The target was a DUF4625 domain-containing protein from Pontibacter.

Target sequence: MKFTKLLASAVMVVSLTACEDVFEDGSLQPDGSKPALTIRNPTNNQKLSKSSGLRVKLTASDKDKVKELQVRVRAVGGDADHINFTTLPDKKILEFDTLLNASDLPQGDYTLWIQATDFRTNVSTGEVLFSVK

Starting binder sequence: DEEEEIEELEEEIKELLRKLIKKFKLESVIVEFNPGGSVYVYMKSSYGVQEIFTPTYKMMIKILKQMLKQQ

The two are predicted to dock like this:
């Protein structure tokens, strides 16, 4: 998922200024400098009750600081997010531990999707499957 | 292109929030971009919490720009 919304703008830039044509964020490819992202909760295929809530516990770290963390929850086979928010940390080590309300999640299977972005626009993603009983 | 315009407005809001983080030394910021086009922002500092809800992206931009001008 490295396609950018600025592609049309980059195309309009003349080749004599081609250094921006080669890279959009100052790096041609993400490498070992992208955020380290570890999702501790939920565990993959965890079964939740509506009353227990969805605990999202993770660590994100990056030498260039974590700029953004996006949290999305979507039903498997669905096209709408039940939960979608972004937090804007400005730190090298983010400890995120939040209990999300699951009472409005219908019984079924869900994907938790996490994206961490550093200040050099390197991106790490994680996905966890869980179900609500 | 409407999807591209929406993404540009979202990025503008996030950049304004990053400027507010620096200016007011905010400890925590959350933004939600809702499907109907409304926007919610939560900002926490050592002095308290401020929450802003607007029906449109452009209204949120206006409010955040005004906050950046305040001293």
């Amino acid at each position: 998922m490295k396609f950018t919304k600025l592609l049309a703008s980059a195309v309009m830039v003349v080749s004599l200024t081609a250094c921006e044509d080669v890279f959009e964020d100052g790096s041609l490819q993400p490498d070992g400098s992208k955020p380290a992202l570890t999702i501790r909760n939920p565990t993959n295929n965890q079964k939740l009750s509506k009353s227990s809530g969805l605990r999202v516990k993770l660590t994100a770290s990056d030498k260039d600081k974590v700029k953004e963390l996006q949290v999305r929850v979507r039903a498997v086979g669905g096209d709408a997010d039940h939960i979608n928010f972004t937090t804007l940390p400005d730190k090298k080590i983010l400890e995120f531990d939040t209990l999300l309300n699951a009472s409005d999640l219908p019984q079924g299977d869900y994907t938790l999707w996490i994206q961490a972005t550093d200040f050099r626009t390197n991106v790490s993603t994680g996905e966890v499957l869980f179900s609500v009983k | 292109d409407e999807e591209e315009e929406i993404e540009e407005l979202e990025e503008e809001i996030k950049e304004l929030l990053r400027k507010l983080i620096k200016k007011f030394k905010l400890e925590s910021v959350i933004v939600e971009f809702n499907p109907g086009g409304s926007v919610y922002v939560y900002m926490k500092s050592s002095y308290g919490v401020q929450e802003i809800f607007t029906p449109t992206y452009k209204m949120m931009i206006k409010i955040l720009k005004q906050m950046l001008k305040q001293q």

All structures and binding effects described here were predicted from computer models rather than measured.

## Step 1: Positions 7, 18, 30 and 32

Following p.Glu7Lys + p.Arg18His + p.Ile30Thr + p.Glu32Leu in the binder, the complex showed improved predicted binding, and this variant became the parent sequence. In the first helix, His18 replaced a salt bridge to target Glu68 with a hydrogen bond, plausibly easing repulsion from target Lys67. In the first strand, Thr30 exchanged packing against target Phe85 for a hydrogen bond to target Thr87, while hydrophobic Leu32 settled against Phe85. Lys7 made no stable contact. The binder shifted, gaining hydrogen bonds from Glu10 and the Phe33 backbone to target Asn84. No single swap could be credited.

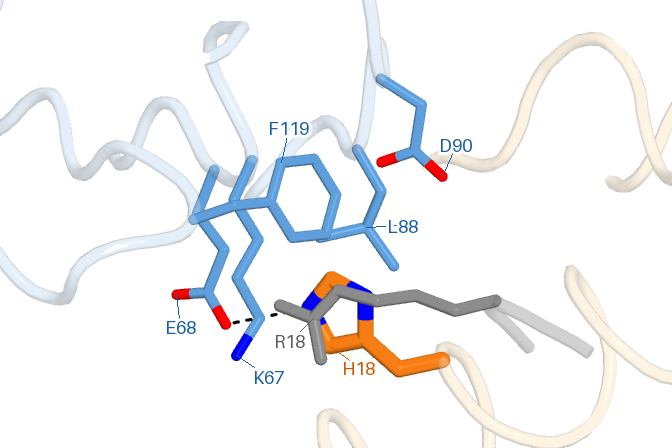
Binder p.Arg18His near target Lys67, Glu68 and Leu88, with the old side chain gray, the new orange and target residues blue. Only one of the repeated predictions is pictured each time, with dashes for its possible hydrogen bonds; a bond that most other predictions lack is treated as absent in the text.

## Step 2: Positions 29 and 30

Modelling placed p.Val29Leu + p.Thr30Gln far below the parent sequence. Both strand positions lost their hydrogen bonds to target Thr87, with Gln30 lying against target Phe85 instead. The binder moved, and His18 lost its bond to target Glu68. Longer side chains may have fitted poorly between the paired strands.

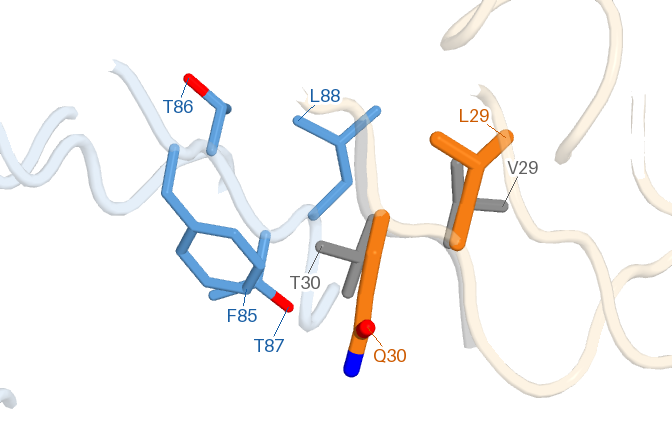
Binder p.Val29Leu + p.Thr30Gln beside target Phe85 to Leu88.

## Step 3: Positions 29 and 33

The interface of p.Val29Ile + p.Phe33Tyr was predicted to be worse than that of the parent sequence. Tyr33 preserved the contacts with target Asn84. Ile29 still paired with target Leu88 but, like Leu29, lost the backbone hydrogen bond to target Thr87, again suggesting limited room.

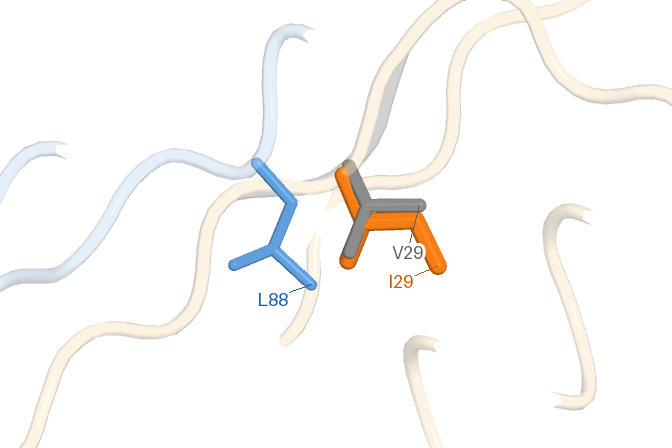
Binder p.Val29Ile beside target Leu88.

## Step 4: Positions 10 and 31 to 33

Following p.Glu10Leu + p.Val31Trp + p.Leu32Val + p.Phe33Leu, predicted binding was severely impaired, and no reliable placement emerged. Leucine could not reproduce the salt bridge from binder Glu10 to target Arg72, and tryptophan may have crowded target Thr86, against which Val31 had rested. The four effects could not be separated.

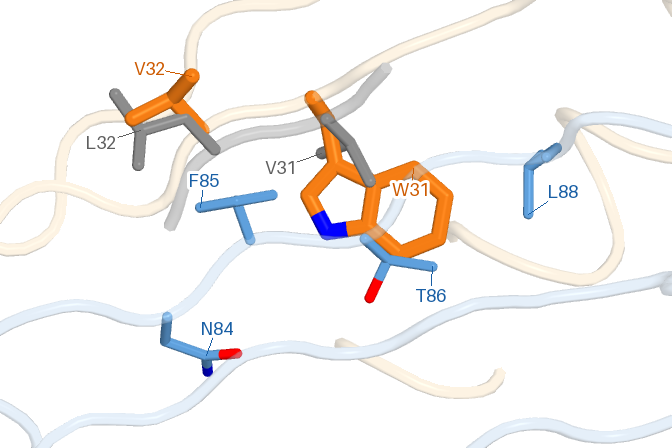
Binder p.Val31Trp + p.Leu32Val near target Asn84, Phe85 and Thr86, overlaid on the parent pose.

## Step 5: Positions 3 and 35

The calculations put p.Glu3Asp + p.Pro35Ile below the parent sequence. Position 3 stayed off the interface. In the loop, Ile35 retained proline's contact with target His82 and also reached target Asp81, but the binder shifted and His18 lost its hydrogen bond to target Glu68. Proline's rigidity may have helped hold the arrangement.

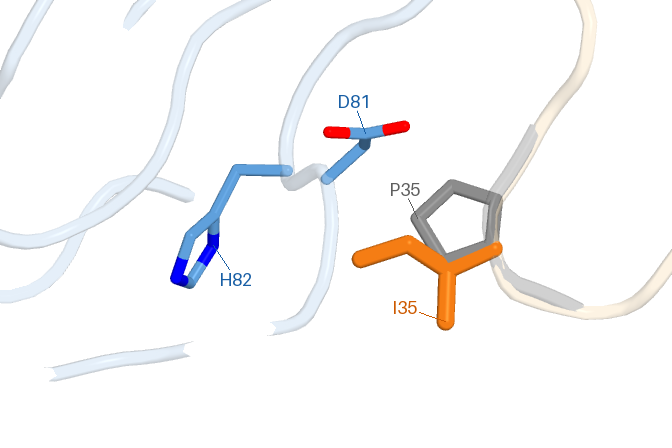
Binder p.Pro35Ile beside target Asp81 and His82, with the old binder overlaid on the new pose.

## Step 6: Positions 14 and 17

Binding of p.Lys14Tyr + p.Leu17Val was expected to be far worse than that of the parent sequence, and its position on the target was unresolved. On the helix, Lys14 had formed a salt bridge with target Glu68 and lain against target Thr86, while Leu17 had contacted target Leu88. A bulky ring and a shortened neighbor may have fitted this surface poorly.

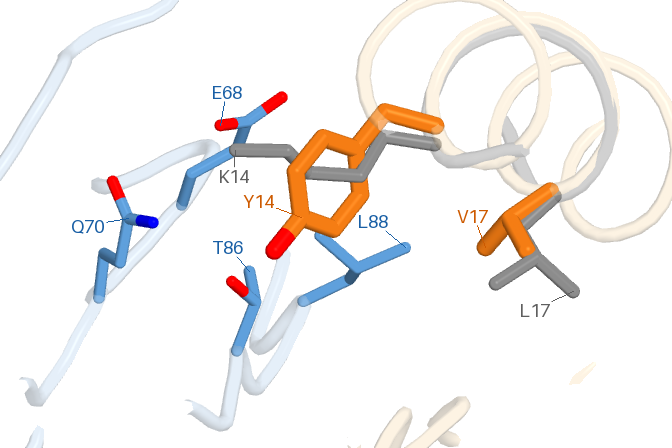
Binder p.Lys14Tyr + p.Leu17Val near target Glu68, Thr86 and Leu88, overlaid on the parent pose.

## Step 7: Positions 14 and 35

Following p.Lys14Ala + p.Pro35Arg, the complex showed greatly impaired predicted binding, with no dependable binding mode. Alanine was probably too short to cover target Thr86, and arginine put a flexible, charged chain where proline had met target His82. Either could have contributed.

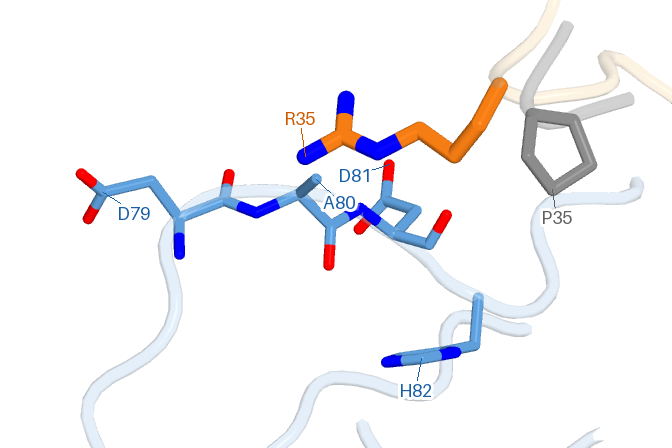
Binder p.Pro35Arg near target Asp79 to His82, overlaid on the parent pose.

## Step 8: Positions 29, 30, 32 and 33

Modelling ranked p.Val29Arg + p.Thr30Val + p.Leu32Phe + p.Phe33His far below the parent sequence and could not place it with confidence. Valine lacked the hydroxyl that Thr30 offered target Thr87, and positions 29 and 32 grew bulkier. Together, the swaps may have disrupted strand pairing along target Asn84 to Leu88.

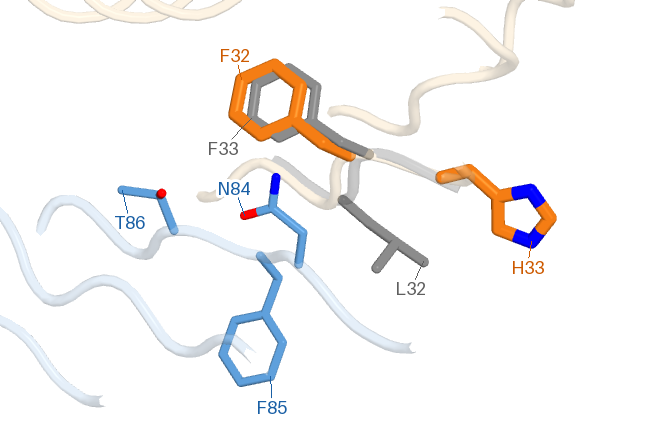
Binder p.Leu32Phe + p.Phe33His near target Asn84, Phe85 and Thr86, overlaid on the parent pose.

## Step 9: Positions 14 and 56

The interface of p.Lys14Ile + p.Thr56Ser was predicted to be better, and the variant became the parent sequence. Ile14 gave up the salt bridge to target Glu68 but remained against target Thr86, so that charge pair appeared dispensable. A branched aliphatic chain may have suited threonine's methyl group, although loop residue Ser56, with no stable target contact, could have contributed indirectly.

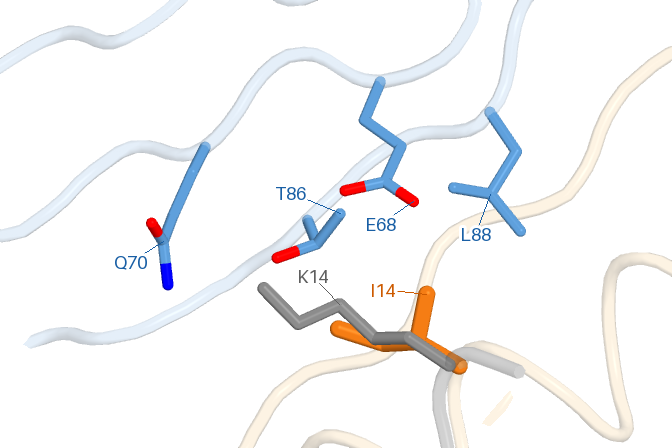
Binder p.Lys14Ile near target Glu68, Gln70, Thr86 and Leu88.

## Step 10: Positions 17 and 27

Following p.Leu17Phe + p.Glu27Arg, predicted binding was impaired. Despite its size, Phe17 only grazed target Leu88, and position 27 remained marginal to target Pro89. The binder shifted and Val31 lost its packing against target Thr86, perhaps because the ring altered how the helix sat.

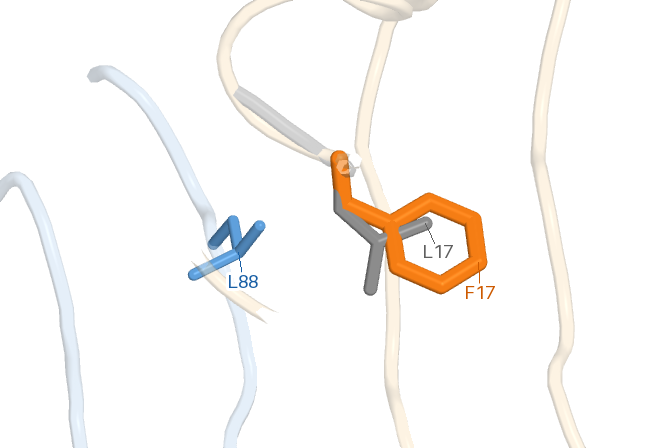
Binder p.Leu17Phe beside target Leu88, with the old binder overlaid on the new pose.

## Step 11: Positions 18 and 33

The calculations placed p.His18Ile + p.Phe33Gln far below the parent sequence, without a credible docked arrangement. Isoleucine could not supply histidine's hydrogen bond to target Glu68, and glutamine removed the ring that had lain against target Asn84. Both ends of the interface may thus have been weakened.

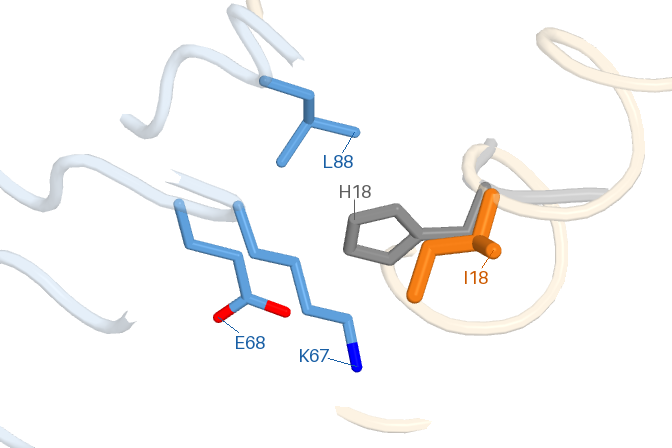
Binder p.His18Ile near target Lys67, Glu68 and Leu88, overlaid on the parent pose.

## Step 12: Positions 21 and 32

Binding of p.Ile21Ala + p.Leu32Val was expected to be better, and both swaps entered the parent sequence. Val32 maintained packing against target Phe85, while helix residues 21 and 17 both lost their packing against target Leu88. The contacts did not explain the gain, though valine's preference for strands may have helped.

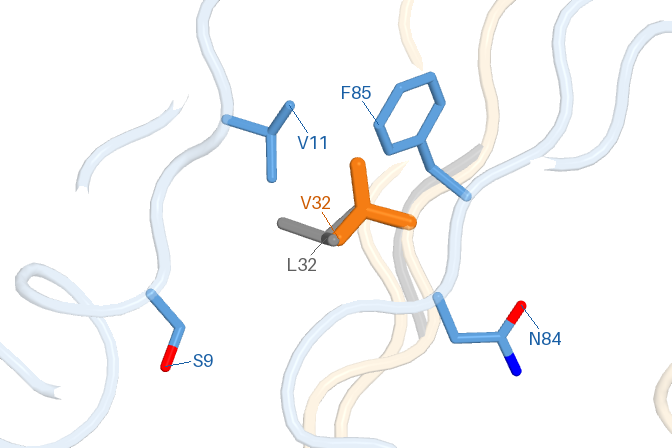
Binder p.Leu32Val near target Asn84 and Phe85, with the old binder overlaid on the new pose.

## Step 13: Positions 3, 10, 17 and 33

Following p.Glu3Tyr + p.Glu10Gly + p.Leu17Phe + p.Phe33Ile, predicted binding deteriorated sharply, leaving the binder's placement uncertain. Positions 3 and 17 had contributed little direct contact. Glycine removed the carboxylate that engaged target Arg72 and Asn84 and may have loosened the helix, while Asn84 also lost its aromatic neighbor at binder position 33.

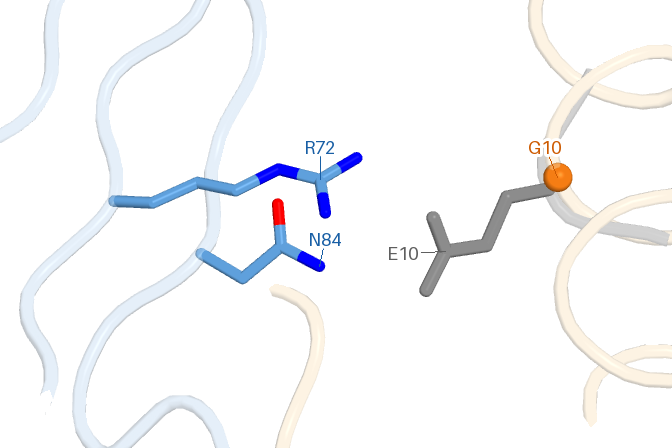
Binder p.Glu10Gly near target Arg72 and Asn84, overlaid on the parent pose.

## Step 14: Positions 24 and 32

Modelling put p.Phe24Tyr + p.Val32Leu below the parent sequence. Helix position 24 remained out of contact, and Leu32 still met target Phe85, but binder Pro35 no longer rested on target His82. This was consistent with a preference for valine, although the swap was not isolated.

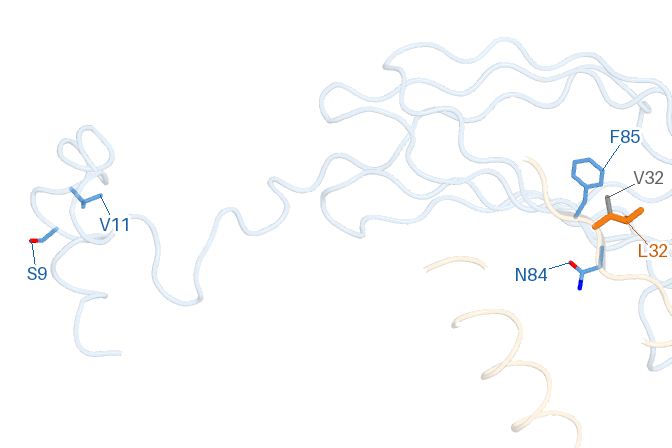
Binder p.Val32Leu near target Asn84 and Phe85.

## Step 15: Positions 29 and 43

The interface of p.Val29Ala + p.Met43Leu was predicted to be about equal to that of the parent sequence, which was retained. Although the binder shifted, Ala29 kept its backbone hydrogen bonds to target Thr87 and Leu88 and its packing against the latter. Leu43, in the second strand, made no stable target contact. Position 29 thus seemed to tolerate shrinking better than enlargement.

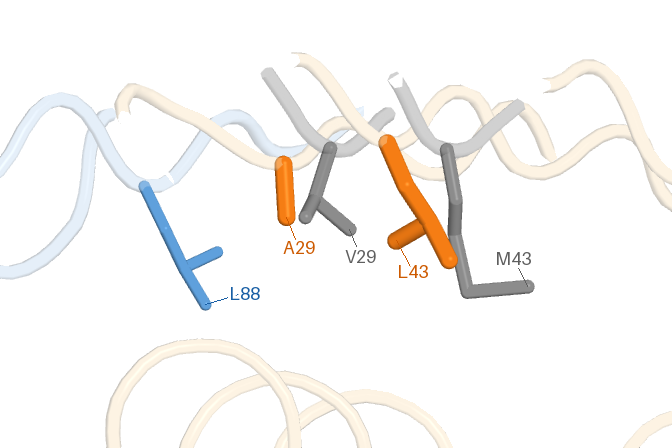
Binder p.Val29Ala + p.Met43Leu, with target Leu88.

## Step 16: Positions 1 and 21

Following p.Asp1Ser + p.Ala21Ile, the complex showed impaired predicted binding. Position 1 stayed away from the target, while Ile21 regained packing against target Leu88 and the binder shifted. As in step 12, more contact here accompanied a poorer result, possibly because the extra bulk displaced the helix.

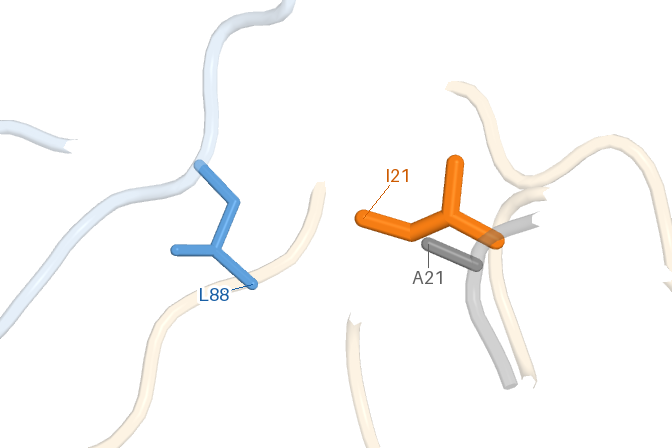
Binder p.Ala21Ile beside target Leu88.

## The resulting design

The best design came from step 12 and carried p.Glu7Lys + p.Lys14Ile + p.Arg18His + p.Ile21Ala + p.Ile30Thr + p.Glu32Val + p.Thr56Ser. It was predicted to bind far better than the starting binder, with a confidently modelled interface.

Final binder sequence: DEEEEIKELEEEIIELLHKLAKKFKLESVTVVFNPGGSVYVYMKSSYGVQEIFTPSYKMMIKILKQMLKQQ

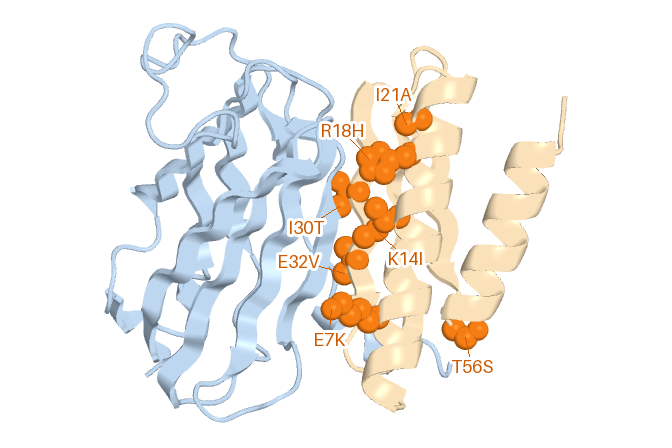
The final complex, with the target pale blue, the binder pale orange and side chains that differ from the start as orange spheres.

The predictions favored a binder strand paired with target Asn84 to Leu88 through the backbones of binder residues 29, 31 and 33. Preferred side chains were valine or alanine at 29, threonine at 30 to hydrogen-bond with target Thr87, valines at 31 and 32 against target Thr86 and Phe85, and phenylalanine at 33 against target Asn84. Binder Pro35 followed, resting on target His82.

On the binder helix, they favored Glu10 opposite target Arg72 and Asn84, aliphatic Ile14 against target Thr86, His18 bonded to target Glu68 without a full positive charge beside target Lys67, and a small residue at 21. Variants that enlarged positions 29 to 31, placed aromatic rings at 14 or 17, or replaced Glu10, His18, Phe33 or Pro35 were all predicted to bind less well. Because every step combined swaps, these preferences remained inferences about the individual positions.